# A nanobody against a bacterial peptidase A2 domain

The starting design is a nanobody (VHH) that sits across the loops, strands and a short helix of a bacterial peptidase A2 domain-containing protein.

Target: MPNITVFDPSEYHVRLVGRMRTAAGLDYEYRAILDTGAPFTEFSDQFLHAAGVLPGIASSVSTKHGLQTQKYRRLKLLRIDICGHVIEDMQVYVSHFEKHWGVDALIGLDFFRQFCVTINYNAGQIITEPYEV

Starting design: QVQLVESGGGLVQAGGSLRLSCTASGYTDSITAMAWYRQAPGKERELVAAINSVGNAHYADSVKGRFTISRDNTKNTVSLQMDSLKPEDTAVYYCNAIEYDEDEEDWKKFWGQGTQVTVSS

Modelled complex:
């Protein structure tokens, strides 16, 4: 069954809203940009820190050379809703986002390649249909 | 390995107060949340309150306004201040800690042994 996600076609970026459940069982809403130029989905370290899912986090999110050398390269999200599809055990990258981007995540091709994806700017819709293997 | 030691349980009359304490040892900076659960006889274990490493707290509806969770990151201690206690708060209270294991790339939960809270009318 295809899922339909609505976006505002007057904006420069295609923006999505999704939901994440933490290991503590708490639910958080996140804002994302569809980024077909990204091979992998990324979440901001600031959002993940505020959701309490980054290990050992101090107030600084740029942190030690480890971020640039892959300290927060991957994190398993136990349950995440993207475009109405619930995904369990999704591996994502952790990156530092610019504040002016106004989003918590970039949804990449690691998600979208599982679907037949239609972006209809006239209707302001993204249609995601799982295809049979 | 993370080890959790609870204290502060006991017998109290309705309307009274108790403060539970739990100290984590053997953990790394990988603990992202700590919580209190409780289990009454014949019931399933339920979340009472949780607090993450940045101080955001969540409470079960049944305890909101009466219980306060707090965390001392320097002593690795989580506390539950329980005020206006009711007989229905009678249960074994368990401390819980949540850690992300980077080697296994998975979340782990650790539990204390529990402390009894009894509220008499």
């Amino acid at each position: 069954m295809p899922n339909i996600t609505v976006f505002d076609p007057s904006e420069y970026h295609v923006r999505l809203v999704g939901r994440m459940r933490t290991a503590a069982g708490l639910d958080y809403e996140y804002r994302a940009i569809l980024d077909t130029g990204a091979p992998f989905t990324e979440f901001s370290d600031q959002f993940l820190h505020a959701a309490g899912v980054l290990p050992g986090i101090a107030s600084s999110v740029s942190t030690k050379h480890g971020l640039q050398t892959q300290k927060y390269r991957r994190l398993k999200l136990l349950r995440i809703d993207i475009c109405g599809h619930v995904i369990e055990d999704m591996q994502v990258y952790v990156s530092h986002f610019e504040k002016h981007w106004g989003v918590d995540a970039l949804i990449g091709l690691d998600f979208f390649r599982q679907f037949c994806v239609t972006i209809n700017y006239n209707a302001g819709q993204i249609i995601t249909e799982p295809y049979e293997v | 390995q993370v080890q959790l030691v609870e204290s502060g349980g006991g017998l109290v009359q309705a309307g009274g107060s108790l403060r539970l304490s739990c100290t984590a040892s053997g953990y790394t900076d990988s603990i992202t949340a700590m919580a209190w659960y409780r289990q009454a006889p014949g019931k399933e274990r339920e979340l009472v309150a949780a607090i993450n490493s940045v101080g955001n707290a969540h409470y079960a509806d049944s305890v909101k306004g009466r219980f306060t969770i707090s965390r001392d990151n320097t002593k690795n201690t989580v506390s539950l201040q329980m005020d206006s206690l009711k007989p229905e708060d009678t249960a074994v209270y368990y401390c819980n800690a949540i850690e992300y294991d980077e080697d296994e790339e998975d979340w782990k939960k650790f539990w204390g042994q529990g402390t009894q809270v009894t509220v008499s009318s």

Every structure and change in binding described here is predicted; none is measured. Numbering runs sequentially along each chain and follows no antibody scheme.

In the binder's CDR1, T32 rests on target P55. In CDR2, N52, V54 and H58 lie against target G52, H49 and L26 respectively, while N56 hydrogen-bonds to the backbone of target A50. In CDR3, I98 covers target A23 and A24, Y100 meets target L75, and W107 lies among target A23, V53 and L78. Both aromatics hydrogen-bond to the backbone of target K76, whose side chain forms a salt bridge with binder D106.

## 1. S30G + T32I

The candidate S30G + T32I ranks lower than the start, which remains the working design. Binder S30 grazes target P55 and T32 rests on it, but the mutant cannot be placed reliably. Glycine may loosen CDR1, or isoleucine may fit poorly in place of the smaller, polar threonine.

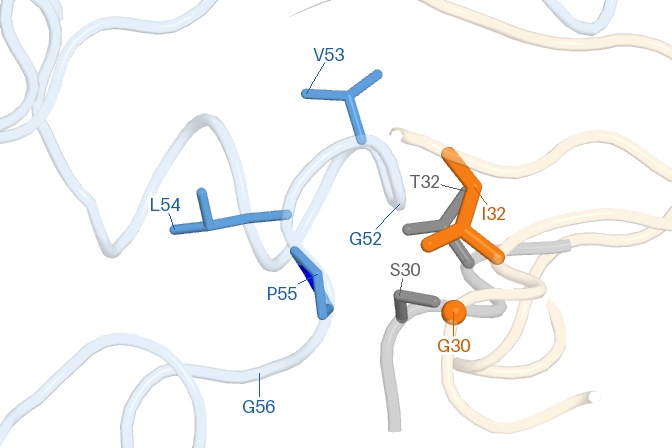
S30G + T32I near target G52 to G56, with old side chains gray, new ones orange and target residues blue. In every panel, a dashed line is a polar contact in that particular model; the text follows the consensus of the predictions, so the two can differ.

## 2. I98F

With I98F the ranking is essentially unchanged, and the mutation is not kept. Phenylalanine covers target A23 and A24 just as isoleucine does, while binder E105 gains contact with target R74. Two alanine methyl groups probably offer a larger ring little extra surface.

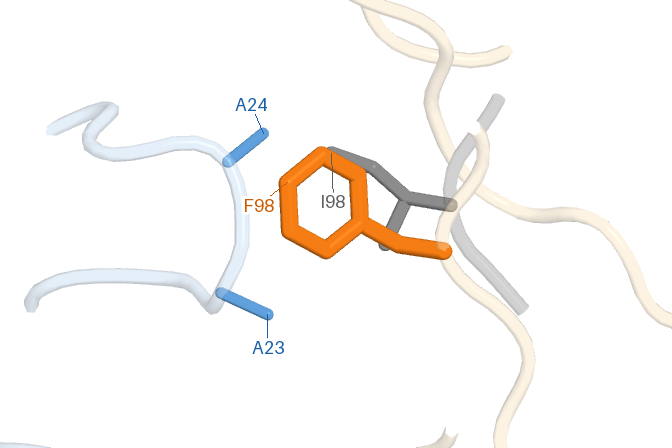
I98F beside target A23 and A24.

## 3. T32Y

T32Y is expected to give a weaker binder and is set aside. Threonine sits against target P55, whereas the tyrosine variant has no dependable pose. Like the earlier isoleucine, it suggests that a larger side chain is poorly suited to this spot.

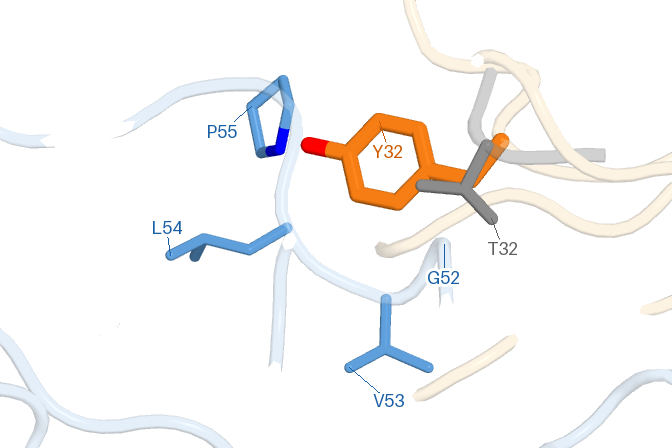
T32Y beside target G52, V53, L54 and P55.

## 4. H58N + E102D

H58N + E102D ranks higher and becomes the working design. N58 keeps histidine's contact with target L26. In CDR3, E102 has no lasting partner, but D102 forms a salt bridge with target R73. Binder V54 and Y100 also gain packing against target G52 and K76 respectively. The shorter side chains may let both loops settle closer, though neither mutation can be credited alone.

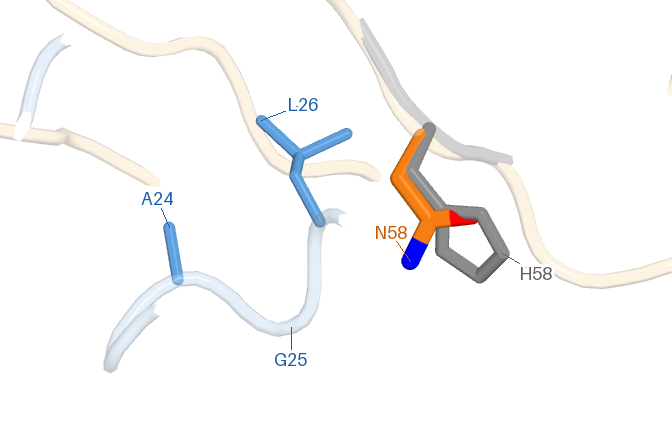
H58N near target A24, G25 and L26, with the old binder laid onto the new pose.

## 5. S53F

The S53F candidate is expected to be a stronger binder and is carried forward. Serine in this CDR2 position only brushes target G52, while phenylalanine spreads over target H49, G52, L54 and P55. The ring probably buries a largely nonpolar patch beyond serine's reach, with the target's glycine allowing a close approach.

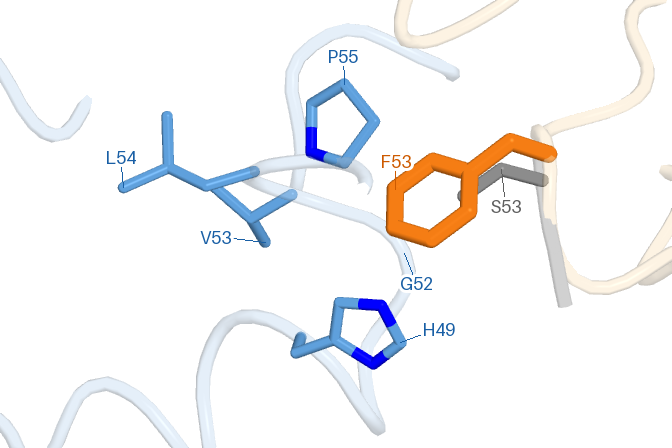
S53F with target H49 and G52 to P55.

## 6. N52R + E105D

N52R + E105D ranks far lower, so the working design stands. Binder N52 hydrogen-bonds to target Y28 and lies on target G52; E105 rests on target R74 and makes a backbone hydrogen bond with target Q91. The mutant's placement is uncertain. Arginine may be too long for asparagine's niche, but shortening residue 105 could also contribute.

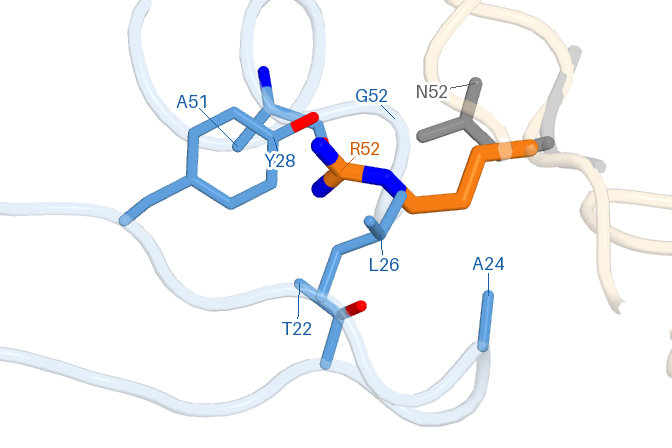
N52R laid onto the earlier design's pose, near target L26, Y28 and G52.

## 7. Y100K

A much weaker binder is expected from Y100K, which is dropped. In the working design, this CDR3 tyrosine lies against target L54, R74, L75 and K76 and hydrogen-bonds to the target backbone at R74 and K76. No reliable pose emerges with lysine, which presumably cannot replace the flat ring and brings positive charge to an already basic strand.

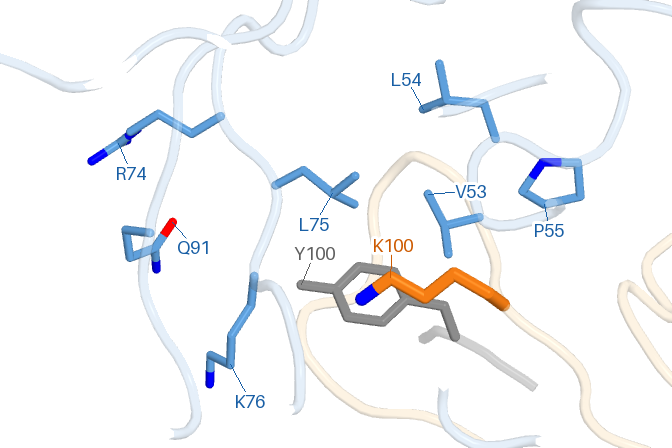
Y100K among target L54, R74, L75 and K76.

## 8. F53M + E105P

F53M + E105P ranks far below the working design and is discarded. Of the ring's partners, methionine retains only target P55. Proline loses residue 105's packing on target R74 and backbone hydrogen bond with target Q91, merely skimming target K76 and Q91. Binder V54, Y100 and W107 also lose contacts, suggesting that both loops sit less snugly.

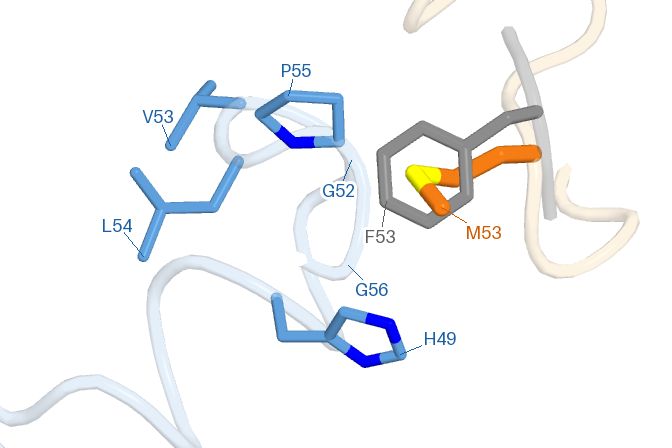
F53M with target H49 and G52 to G56.

## 9. I98F

Tried on the current working design, I98F again ranks about the same and is left out. Either side chain touches target A23. Binder A50 gains contact with target A24 while W107 loses target A23, so the added bulk seems only to redistribute packing.

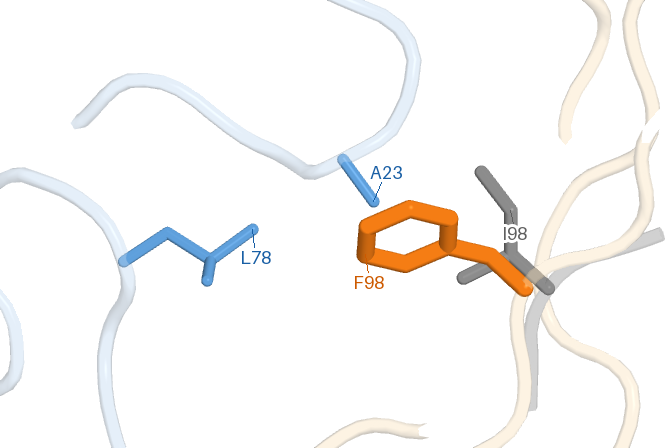
I98F near target A23 and L78.

## 10. Y100D

Y100D ranks far lower, and tyrosine stays. The aspartate variant cannot be positioned with confidence. An acid might seem a natural partner for target R74 and K76, but charge apparently cannot replace tyrosine's broad packing and its reach to their backbone.

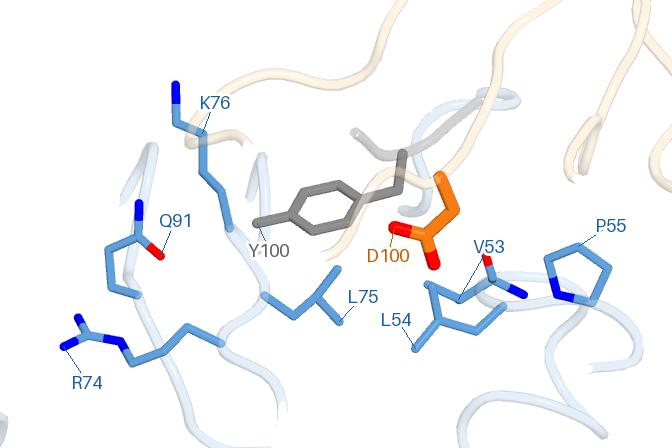
Y100D laid onto the earlier design's pose, near target L54, R74, L75 and K76.

## 11. D29W + A33L

The CDR1 pair D29W + A33L is expected to make a weaker binder and is not adopted. D29 grazes target P55, whereas tryptophan finds no steady partner. L33 covers target A23 and A24, where alanine only brushes the latter. Despite some new packing elsewhere, binder I98 loses target A23, and N52 and N58 lose hydrogen bonds to target Y28 and the G25 backbone. Leucine may be displacing its neighbours, although its effect is not isolated.

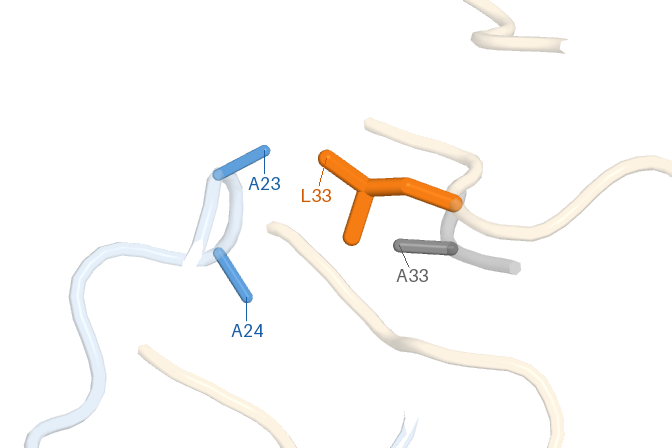
A33L beside target A23 and A24.

## 12. N52T + D106E

With N52T + D106E the candidate ranks far lower, and neither mutation is kept. Threonine still touches target G52 but lacks the hydrogen bond to target Y28. Glutamate preserves the salt bridge to target K76 without aspartate's packing. Binder F53 and V54 also slip off target G52. Even conservative exchanges seem costly where side-chain length sets the geometry.

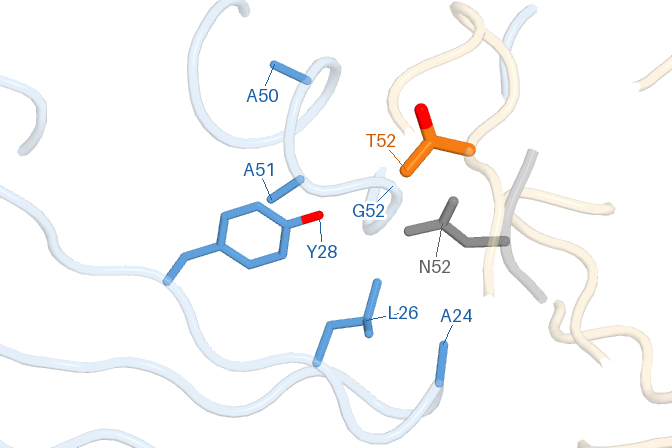
N52T near target L26, Y28 and G52.

## 13. D29K + W107F

D29K + W107F ranks lower, leaving the working design unchanged. Lysine loses D29's faint contact with target P55. F107 keeps target V53 and L75 but gives up target A23, L78 and the hydrogen bond to the K76 backbone. Binder Y100 also releases target K76, and D102 loses its salt bridge. Phenylalanine's smaller ring and lack of an indole NH offer a plausible, though unisolated, cause.

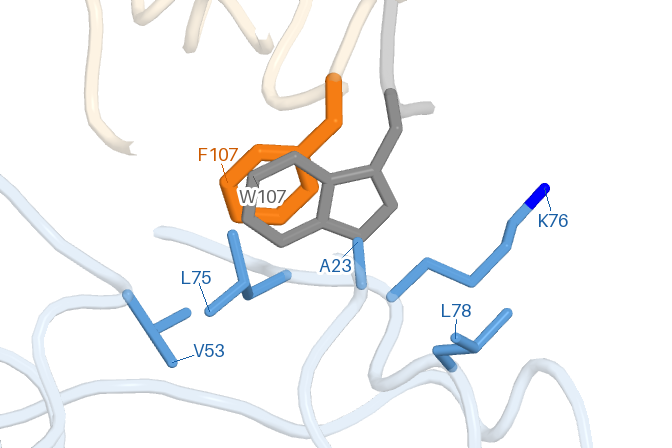
W107F among target A23, V53, L75, K76 and L78.

## 14. N52K + Y100W

N52K + Y100W is expected to be a much weaker binder and is rejected. It replaces two hydrogen-bonding residues, one facing target Y28 and the other the target backbone at R74 and K76, and no trustworthy pose results. Lysine may be too long, and tryptophan lacks tyrosine's hydroxyl; either could be responsible.

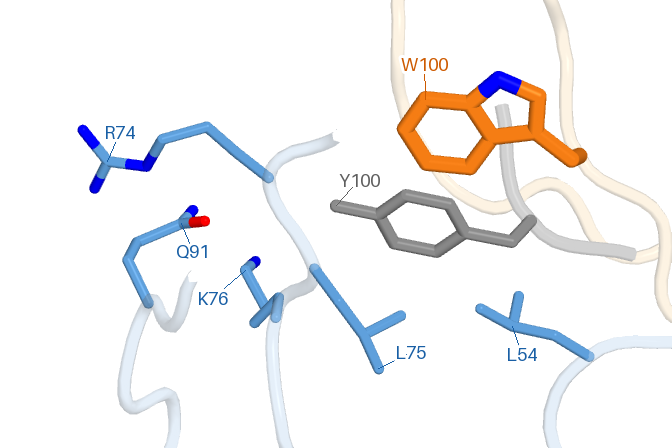
Y100W laid onto the earlier design's pose, near target L54, R74, L75 and K76.

## 15. N56D + K109D

N56D + K109D ranks higher and takes over as the working design. D56 hydrogen-bonds to target Y28 as N56 does, and CDR3 position 109 has no steady contact before or after. Binder F53 extends onto target V53. These contacts explain little: a carboxylate may accept tyrosine's hydrogen bond more strongly, or reversing the charge at 109 may act at a distance.

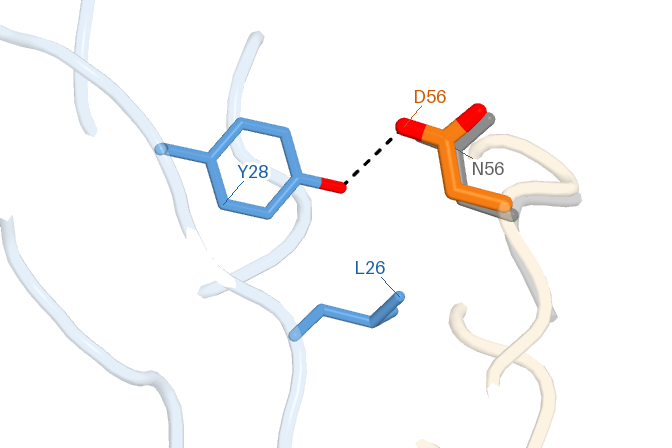
N56D beside target L26 and Y28.

## 16. S30D

S30D leaves the ranking about level and is not retained. Serine and aspartate alike only skim target P55, so this CDR1 position probably lies too near the rim for the added charge to matter.

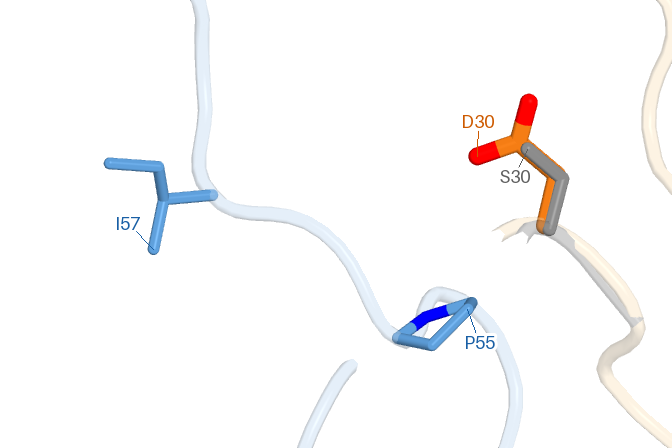
S30D near target P55 and I57.

## 17. D102L + D103S

D102L + D103S is expected to bind about as well as the working design, which stays. Leucine trades the salt bridge with target R73 for packing against target K71 and Y72, while position 103 remains without a steady partner. The new packing may compensate, or the salt bridge may be worth little.

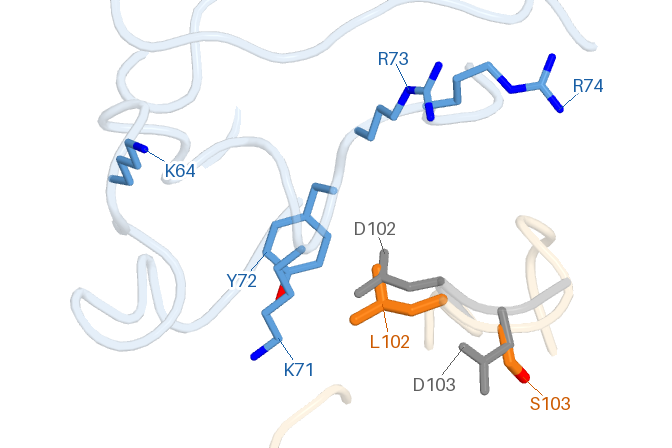
D102L + D103S near target K64 and K71 to R74.

## 18. D102N + D103I

D102N + D103I also ranks about the same and is not taken up. Asparagine stays against target R73, with a hydrogen bond replacing the salt bridge, and I103 is as uninvolved as D103. Negative charge appears dispensable at both positions.

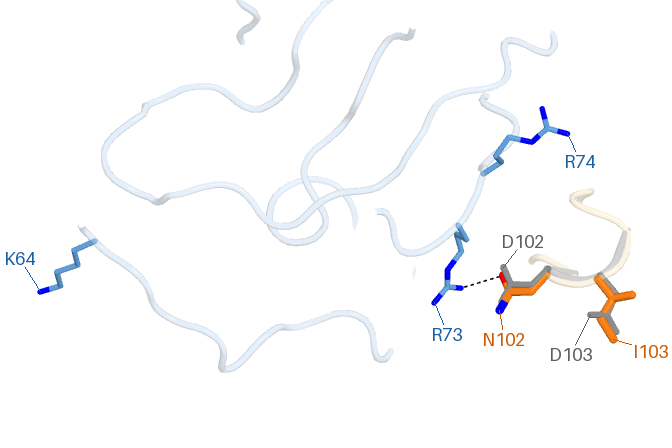
D102N + D103I near target K64, R73 and R74.

## The final design and what the target wants

The best design overall is candidate 15, carrying S53F + N56D + H58N + E102D + K109D. It ranks far higher than the start, and its interface is predicted with confidence.

Final design: QVQLVESGGGLVQAGGSLRLSCTASGYTDSITAMAWYRQAPGKERELVAAINFVGDANYADSVKGRFTISRDNTKNTVSLQMDSLKPEDTAVYYCNAIEYDDDEEDWKDFWGQGTQVTVSS

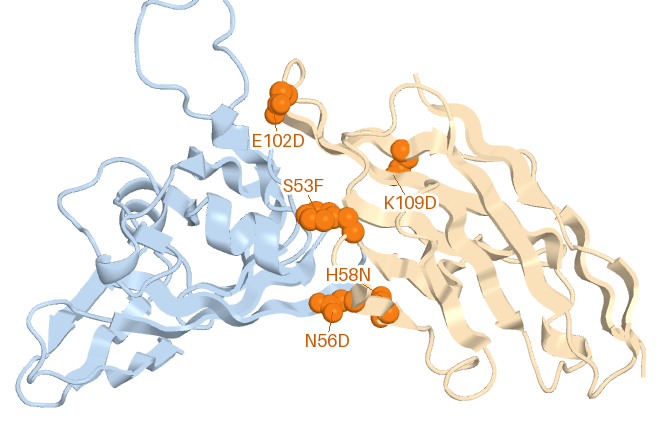
The final complex, with the target pale blue, the binder pale orange and side chains that differ from the start as orange spheres.

The predictions favor three aromatic anchors on the binder. F53 covers target H49 and the G52 to P55 loop. Y100 and W107 combine packing around target L75 with hydrogen bonds to the neighbouring backbone. Single mutations support F53 and Y100, while the case for W107 rests on a paired change.

Around these anchors, the predictions favor short polar side chains. Binder N52 and D56 hydrogen-bond to target Y28, N58 to the backbone of target A24 and G25, and T32 to that of target G52 and V53. Binder D106 pairs with target K76, and the longer E105 lies on target R74. Every candidate altering 52, 105 or 106 ranks far lower, though always with two mutations at once.

Binder positions 30, 102 and 103 tolerate changes of charge, and 98 accepts isoleucine or phenylalanine, so extra acidity or bulk alone brings no consistent predicted gain. The changes to avoid are larger residues at 32, charged residues at 100, smaller side chains at 53 or 107, and new packing that comes at the expense of the CDR2 hydrogen bonds.